# Mutating a minibinder against a pyridoxamine 5'-phosphate oxidase family protein

The target was a pyridoxamine 5'-phosphate oxidase family protein from Actinophytocola sp., possibly a single domain of it.

Target sequence: MIATRVTELGKRECWALLENSEIGRLSYTESAMPVVRAVPFEVDGSGIVVALRASTVRAGAFGRPTIVAFEAGEWARGRYRGWSVRLVGRALAVPDHRPARTSWTDGEPSLYVRVSADVLAGERVGPANDAHPLPRPRGG

Starting binder sequence: MLRDFFYELAEEIEEVGRDPEALREVFRRFYEALREEGGESLYLLLVSYVLAELDDTGEIFDIFVEAYKEAEEEREREEEEER

Co-folded model of the target and the binder:
């Protein structure tokens, strides 16, 4: 058994990790059913914007503020170390969004959704006996 | 487990309605229960699902956000005092 340590992340480190990540998981409900989708995202102001495939959501989805959860993280295979940043906030479609990155989608129409970071929390996991910091996520 | 906490939280929110102090107490109690189980991530997910169904105006969500921040601040103070 490998003993592990979980360390809470401060807000600045959470944002730095999000800024160096490109894919996360958006959790929301459709007709009282939980749905989790992997989504490309980017930090935008004090929140994030995610891209959903328009064909996978109902018409009018996120037309008014909707409470959602989001998580991004990276985990080293077989080393019991990594990080996770989570937020809970209000999601709203932003049809005028212009992504900072080109080619966010593979040609399918996207619904861009802004999510506020009303609650932001993060953690780092590593071996309890390891004094070294967790590996940095790879940037683009 | 997760299904049980979902229904319990939803039921208690419906019982207290929009009373801010009662809502804060519900959120405080569930926060503490799920942290003792090692489940702060689970608590945030649970609350997001429940409030997406119950909170049309965002008023309950605003109370949750305040309660969560207060709980975090209290925990940080307790940890500093234990040093």
């Amino acid at each position: 058994m490998i003993a592990t340590r979980v360390t809470e992340l401060g807000k600045r480190e959470c944002w730095a990790l999000l800024e160096n990540s490109e894919i996360g998981r958006l959790s929301y409900t459709e007709s009282a059913m939980p749905v989790v989708r992997a989504v490309p995202f980017e930090v935008d102001g004090s929140g994030i914007v995610v891209a959903l495939r328009a064909s996978t959501v109902r018409a009018g989805a996120f037309g008014r503020p909707t409470i959602v959860a989001f998580e991004a993280g990276e985990w080293a295979r077989g080393r019991y170390r990594g990080w996770s940043v989570r937020l809970v906030g209000r999601a709203l479609a932003v049809p005028d969004h212009r992504p900072a990155r080109t080619s966010w989608t593979d040609g399918e129409p996207s619904l861009y959704v802004r999510v506020s970071a009303d609650v932001l929390a993060g953690e780092r996991v590593g071996p309890a006996n390891d004094a070294h910091p967790l590996p940095r996520p790879r940037g683009g | 487990m997760l299904r049980d906490f979902f229904y319990e939280l939803a039921e208690e929110i419906e019982e207290v309605g929009r009373d801010p102090e009662a809502l804060r107490e519900v959120f405080r109690r569930f926060y503490e229960a799920l942290r003792e189980e090692g489940g702060e991530s689970l608590y945030l997910l649970l609350v997001s699902y429940v409030l997406a169904e119950l909170d049309d105006t965002g008023e309950i969500f605003d109370i949750f956000v305040e309660a969560y921040k207060e709980a975090e601040e209290e925990r940080e103070r307790e940890e500093e005092e234990e040093r």

All structures and binding outcomes described here were computed rather than measured.

1. With F61V, the binder was predicted to bind far worse than the starting design, which was retained. F61, in the binder's fourth helix, had rested against target strand residues I67, V88, G89, R90 and D118. The variant could not be placed reliably on the target, probably because valine was too small to cover the surface spanned by the aromatic ring.

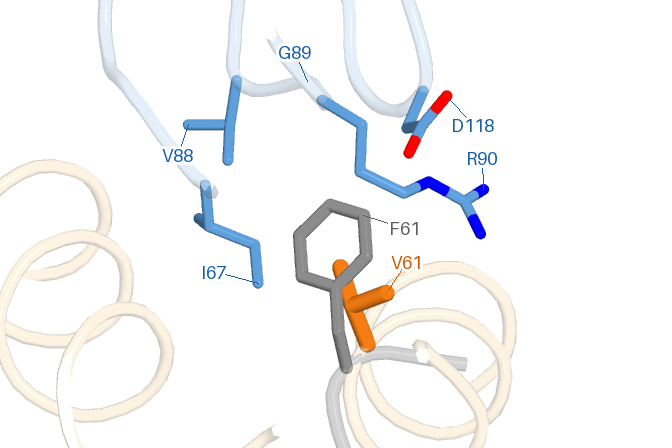
F61V with target I67, V88, G89, R90 and D118; close-ups show the old side chain in gray, the new in orange and target residues in blue. These views use one predicted model apiece and draw its polar contacts as dashes; a bond that most other predictions lack is treated as absent in the text.

2. E78R left predicted binding about the same and was not adopted. Neither side chain at this fourth-helix position made lasting contact with the target. Binder R35 gained a salt bridge to target E8, without evident benefit.

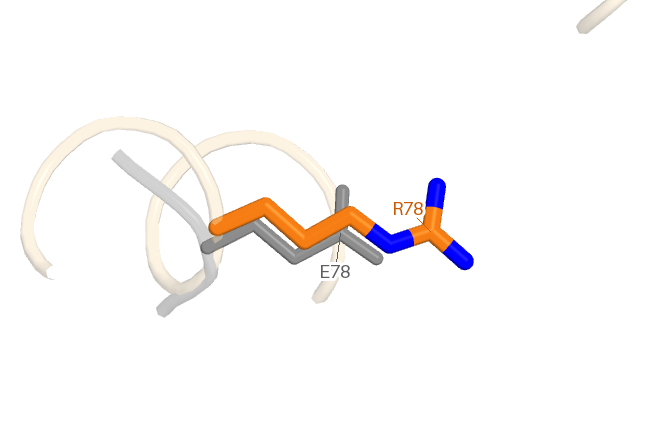
E78R, with no target residue near enough to be drawn.

3. D62L was expected to give a weaker binder and was discarded. In the fourth helix, D62 had formed a salt bridge with target R90, whereas leucine only grazed it. The backbone of binder G58 also lost its hydrogen bond to R90. A bulky nonpolar group may have been a poor neighbor for this charged residue.

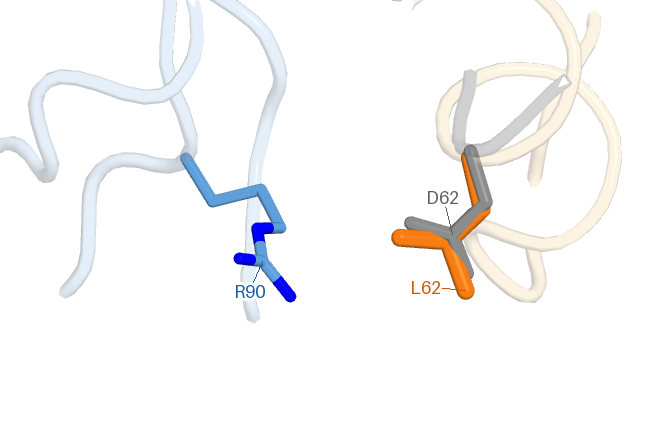
D62L beside target R90.

4. The E76R variant was more likely to bind, by the model, and became the best design so far. The glutamate, late in the fourth helix, had made no persistent contact. Arginine lay against target E8 and formed a salt bridge with it, as binder R75 did, while binder E40 no longer sat near that like charge. Better charge pairing around E8 plausibly explained the gain.

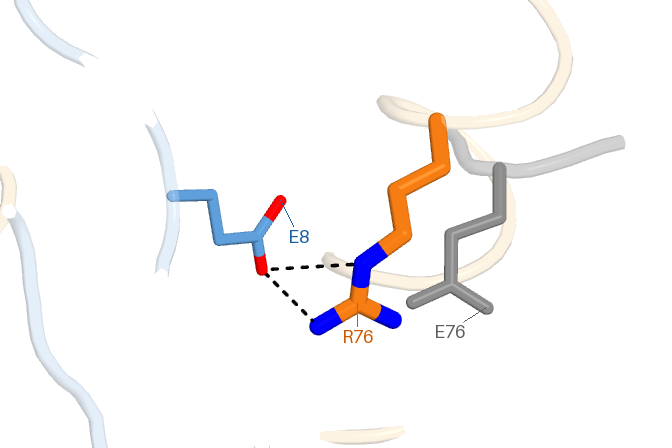
E76R beside target E8.

5. E53P, added to the E76R design, was predicted to bind worse and was set aside. E53, in the loop between the third and fourth helices, had leaned on target A32, but proline only brushed target T29. Binder A52 also lost contact with target I67. In this setting, the lost packing may have outweighed the removal of a repulsion between binder D62 and target D118.

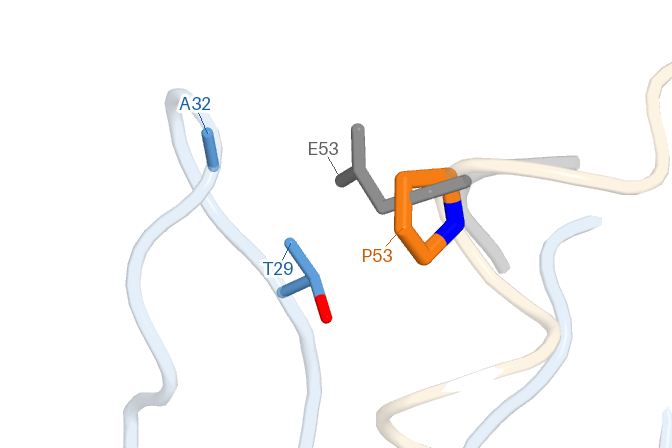
E53P with target T29 and A32.

6. A52G+T57P was expected to make a stronger binder and replaced E76R alone as the best design so far. At the end of the third helix, glycine gave up most of alanine's contact with target I67. Proline, at the start of the fourth helix, settled against I67, where threonine had made no stable contact. Binder L51 also met I67, binder S48 reached target A69, and the backbone of binder Y49 hydrogen-bonded to target T29. Binder D62 no longer lay close to target D118. The changes suggested a closer fit, though neither mutation could be credited alone.

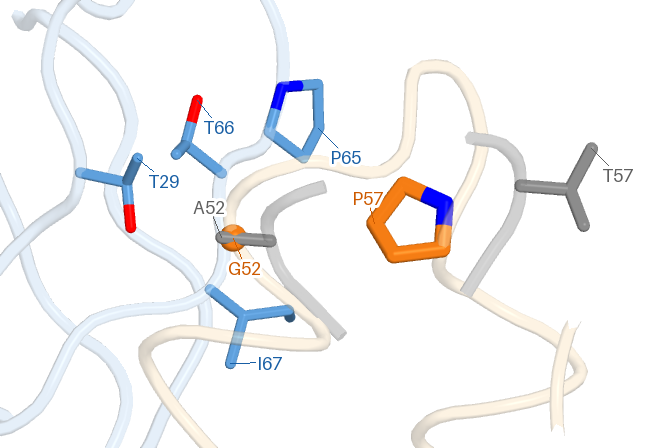
A52G+T57P with target T29, P65, T66 and I67.

7. S41P+L44V was far less likely to bind, by the model, and was dropped. Both positions lay in the third helix. Proline made fuller contact with target R86 than serine had, and valine still met target V88 and V119, as leucine had. Binder E40 and Y49 gained polar contacts, while binder S48 and V65 lost their packing against target A69 and V119, respectively. These mixed changes did not readily explain so large a decline; proline may have distorted the helix, or valine filled its site less well.

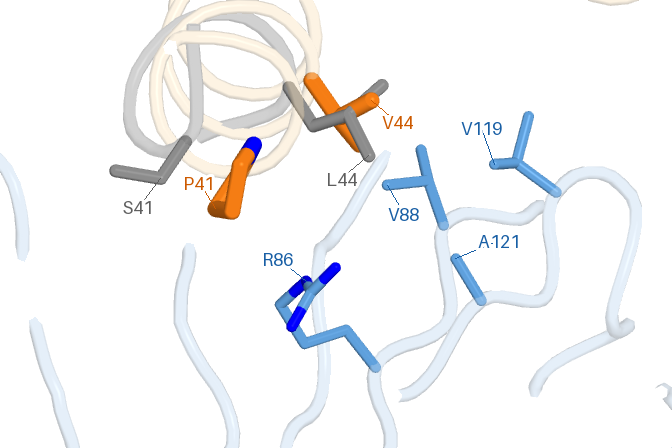
S41P+L44V with target R86, V88, V119 and A121.

8. For L45I+F64R, predicted binding was far worse, and the pair was not kept. L45, in the third helix, had only skimmed target S27 and A69, and F64, in the fourth, had only skimmed target V119. Yet the variant had no dependable bound position. Charge beside a hydrophobic patch or disturbed packing within the binder could have been responsible.

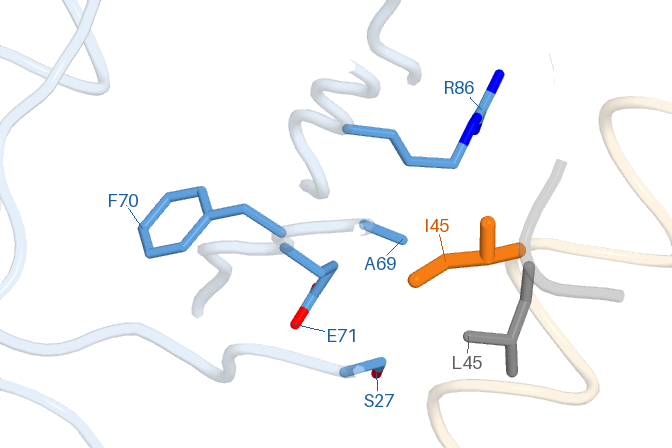
L45I with target S27, A69, F70, E71 and R86.

9. F64L+V65Y was expected to be a much weaker binder and was rejected. Binder V65 had fitted against target D118 and V119, next to the light contact made by F64. No convincing complex emerged for the variant. Tyrosine may have been too large for valine's site, although the loss of the ring at position 64 could also have mattered.

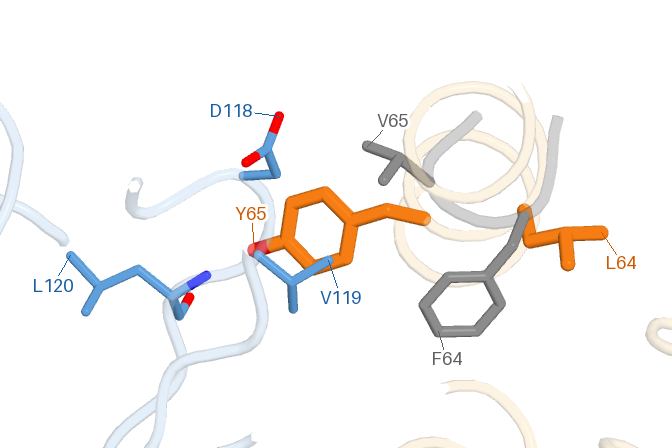
F64L+V65Y, laid onto the earlier design's pose, with target D118, V119 and L120.

10. S41K+G52N was predicted to bind worse, so the best design so far stood. Both old residues had made only light contacts. Lysine formed a salt bridge with target E123, and asparagine hydrogen-bonded to target T29, T66 and I67. However, binder S48 lost target A69, binder Y49 lost its backbone bond to T29, and binder D62 again approached the like-charged target D118. The new polar contacts apparently did not compensate for a disturbed fit.

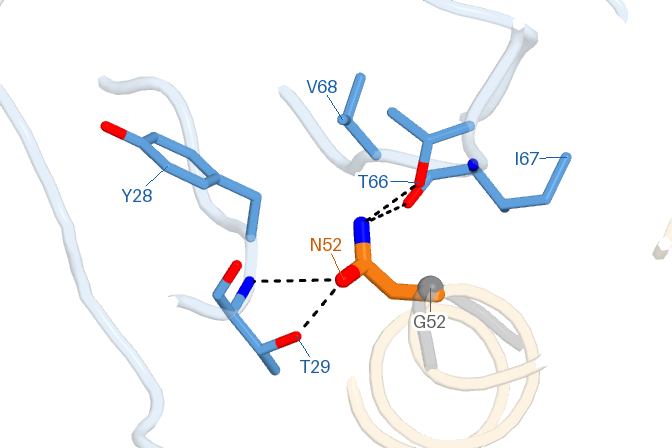
G52N with target Y28, T29, T66, I67 and V68.

11. S48A+E53P was predicted to bind better and became the best design so far. In the third helix, alanine contacted target V68 as well as A69, a nonpolar surface that presumably suited a methyl group better than a hydroxyl. Proline kept glutamate's contact with target T29 but not with A32. Binder Y49 gained a hydrogen bond to the backbone of target V35, and binder F64 closed onto target V119. Since E53P had been unfavorable earlier, either S48A outweighed it or the loop accommodated proline better after A52G+T57P.

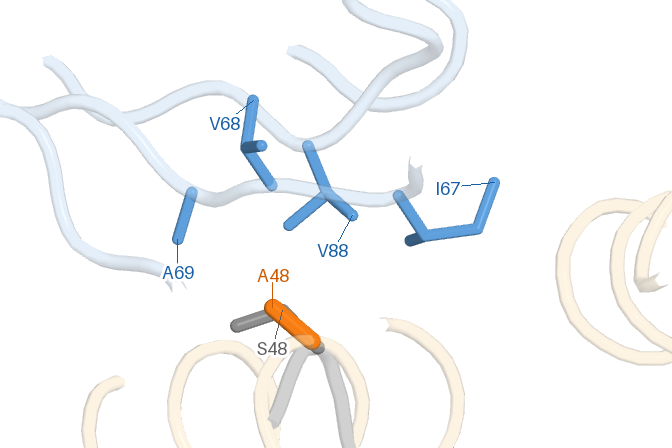
S48A with target I67, V68, A69 and V88.

12. E59P made little difference to expected binding and was not carried forward. Neither residue at this early fourth-helix position engaged the target. A new backbone hydrogen bond from binder G52 to target T66 brought no clear advantage.

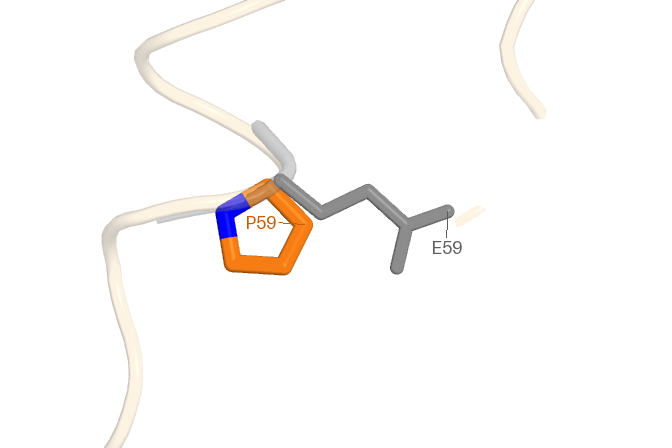
E59P, with no target residue within drawing range.

13. The G58L variant was about as likely to bind, by the model, as the best design so far, which was retained. Glycine, near the start of the fourth helix, had scarcely reached target R90, whereas leucine rested on both R90 and target loop residue P65. There was apparently room for a larger side chain, but little reward for it.

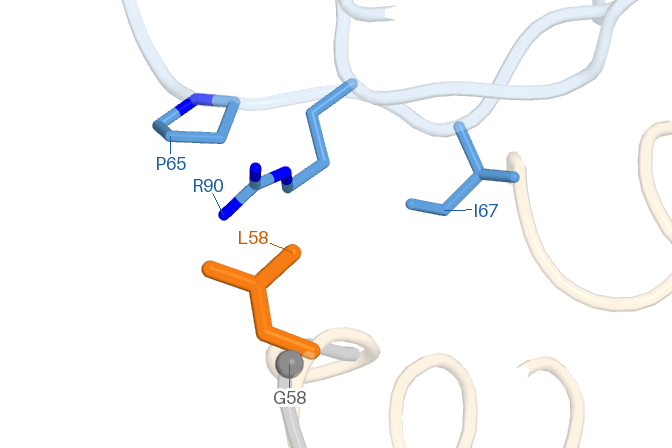
G58L with target P65, I67 and R90.

14. L2F+S41A was predicted to bind about equally well and was not taken up. Position 2, in the first helix, stayed clear of the target with either residue. Alanine at position 41 lay against target R86 as serine had, suggesting that the hydroxyl was dispensable.

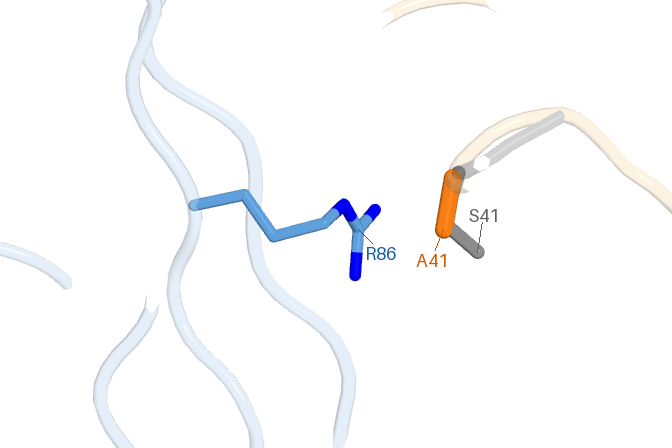
S41A beside target R86.

15. With D55W+V65N, the design was expected to be a far weaker binder, and the pair was discarded. Binder loop residue D55 had held target R64 through a salt bridge and a backbone hydrogen bond, and binder V65 had contacted target D118 and V119. The variant found no reliable binding arrangement. Tryptophan could not pair with arginine's charge as aspartate had, and asparagine put a polar group beside V119; either could have been costly.

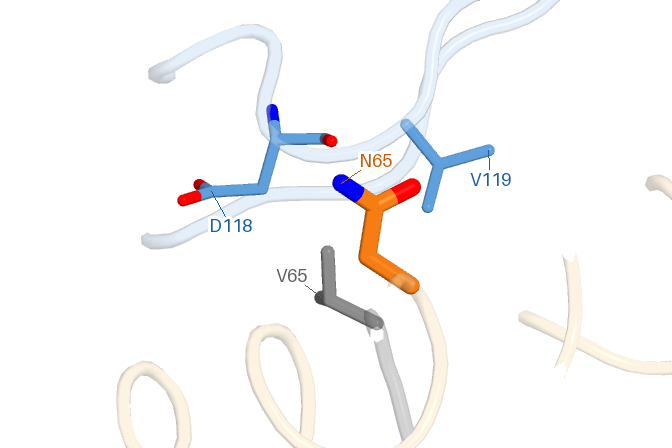
V65N, laid onto the earlier design's pose, with target D118 and V119.

16. Y49T+D62T was less likely to bind, by the model, and was not kept. Y49, in the binder's third helix, had covered target S27, Y28 and P34 and hydrogen-bonded to target T29 and V35. Threonine retained only the backbone bond to T29. At position 62, the salt bridge to target R90 became a hydrogen bond. Losing the ring's broad contact was a plausible cause, though it was not tested separately.

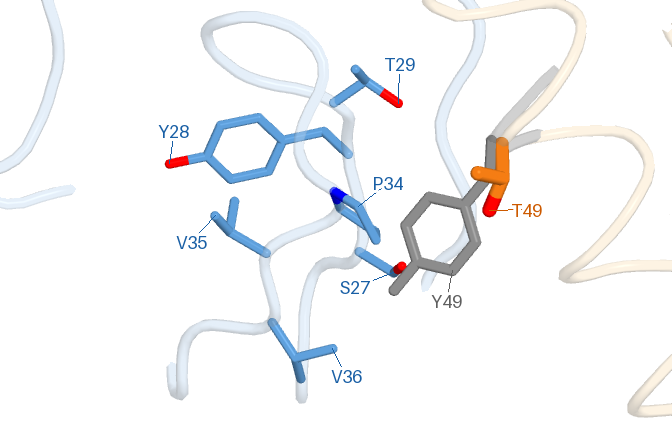
Y49T with target S27, Y28, T29, P34, V35 and V36.

17. L45R+D62G left predicted binding essentially unchanged and was not adopted. Arginine pressed against target S27, which leucine had only grazed, while glycine gave up the salt bridge to target R90. Binder S41 gained a hydrogen bond to target E71 and binder A48 reached target I67, but binder V65 lost target D118. Gains and losses may have canceled, and the R90 salt bridge did not appear indispensable.

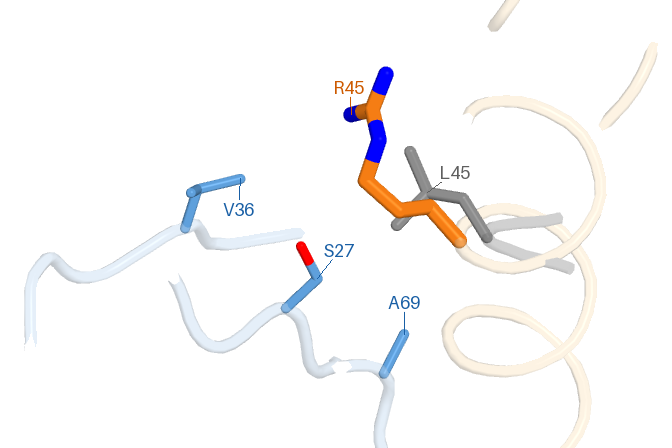
L45R with target S27, V36 and A69.

The best design overall carried S48A+A52G+E53P+T57P+E76R. It was predicted to bind far better than the starting design, with a confidently modelled interface.

Final binder sequence: MLRDFFYELAEEIEEVGRDPEALREVFRRFYEALREEGGESLYLLLVAYVLGPLDDPGEIFDIFVEAYKEAEEERRREEEEER

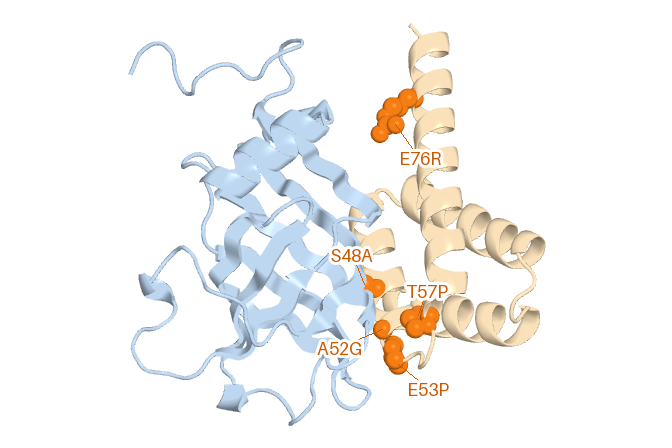
The final complex, with the target in pale blue, the binder in pale orange and side chains that differ from the start as orange spheres.

The predictions favored a binder whose third and fourth helices laid nonpolar side chains across the target's strands. The clearest requirement was a large ring at binder position 61, over target I67 and V88. Evidence from paired mutations supported keeping binder Y49 against target S27, Y28 and P34, and binder L44, F64 and V65 around target V119. It also supported a small nonpolar residue at position 48, facing target V68 and A69, and glycine at 52 with proline at 57 near target I67.

Among charged contacts, the predictions favored arginine at binder position 76, joining R75 opposite target E8. The best design also kept binder D55 and D62 opposite target R64 and R90, although D62 was replaceable in one combination. Changes to avoid were shrinking F61 to valine, putting leucine at 62, and the pairs that placed proline at 41 or replaced F64, V65 or Y49. Extra contacts alone did not ensure better predicted binding, and mutations that stayed away from the target offered no evident gain.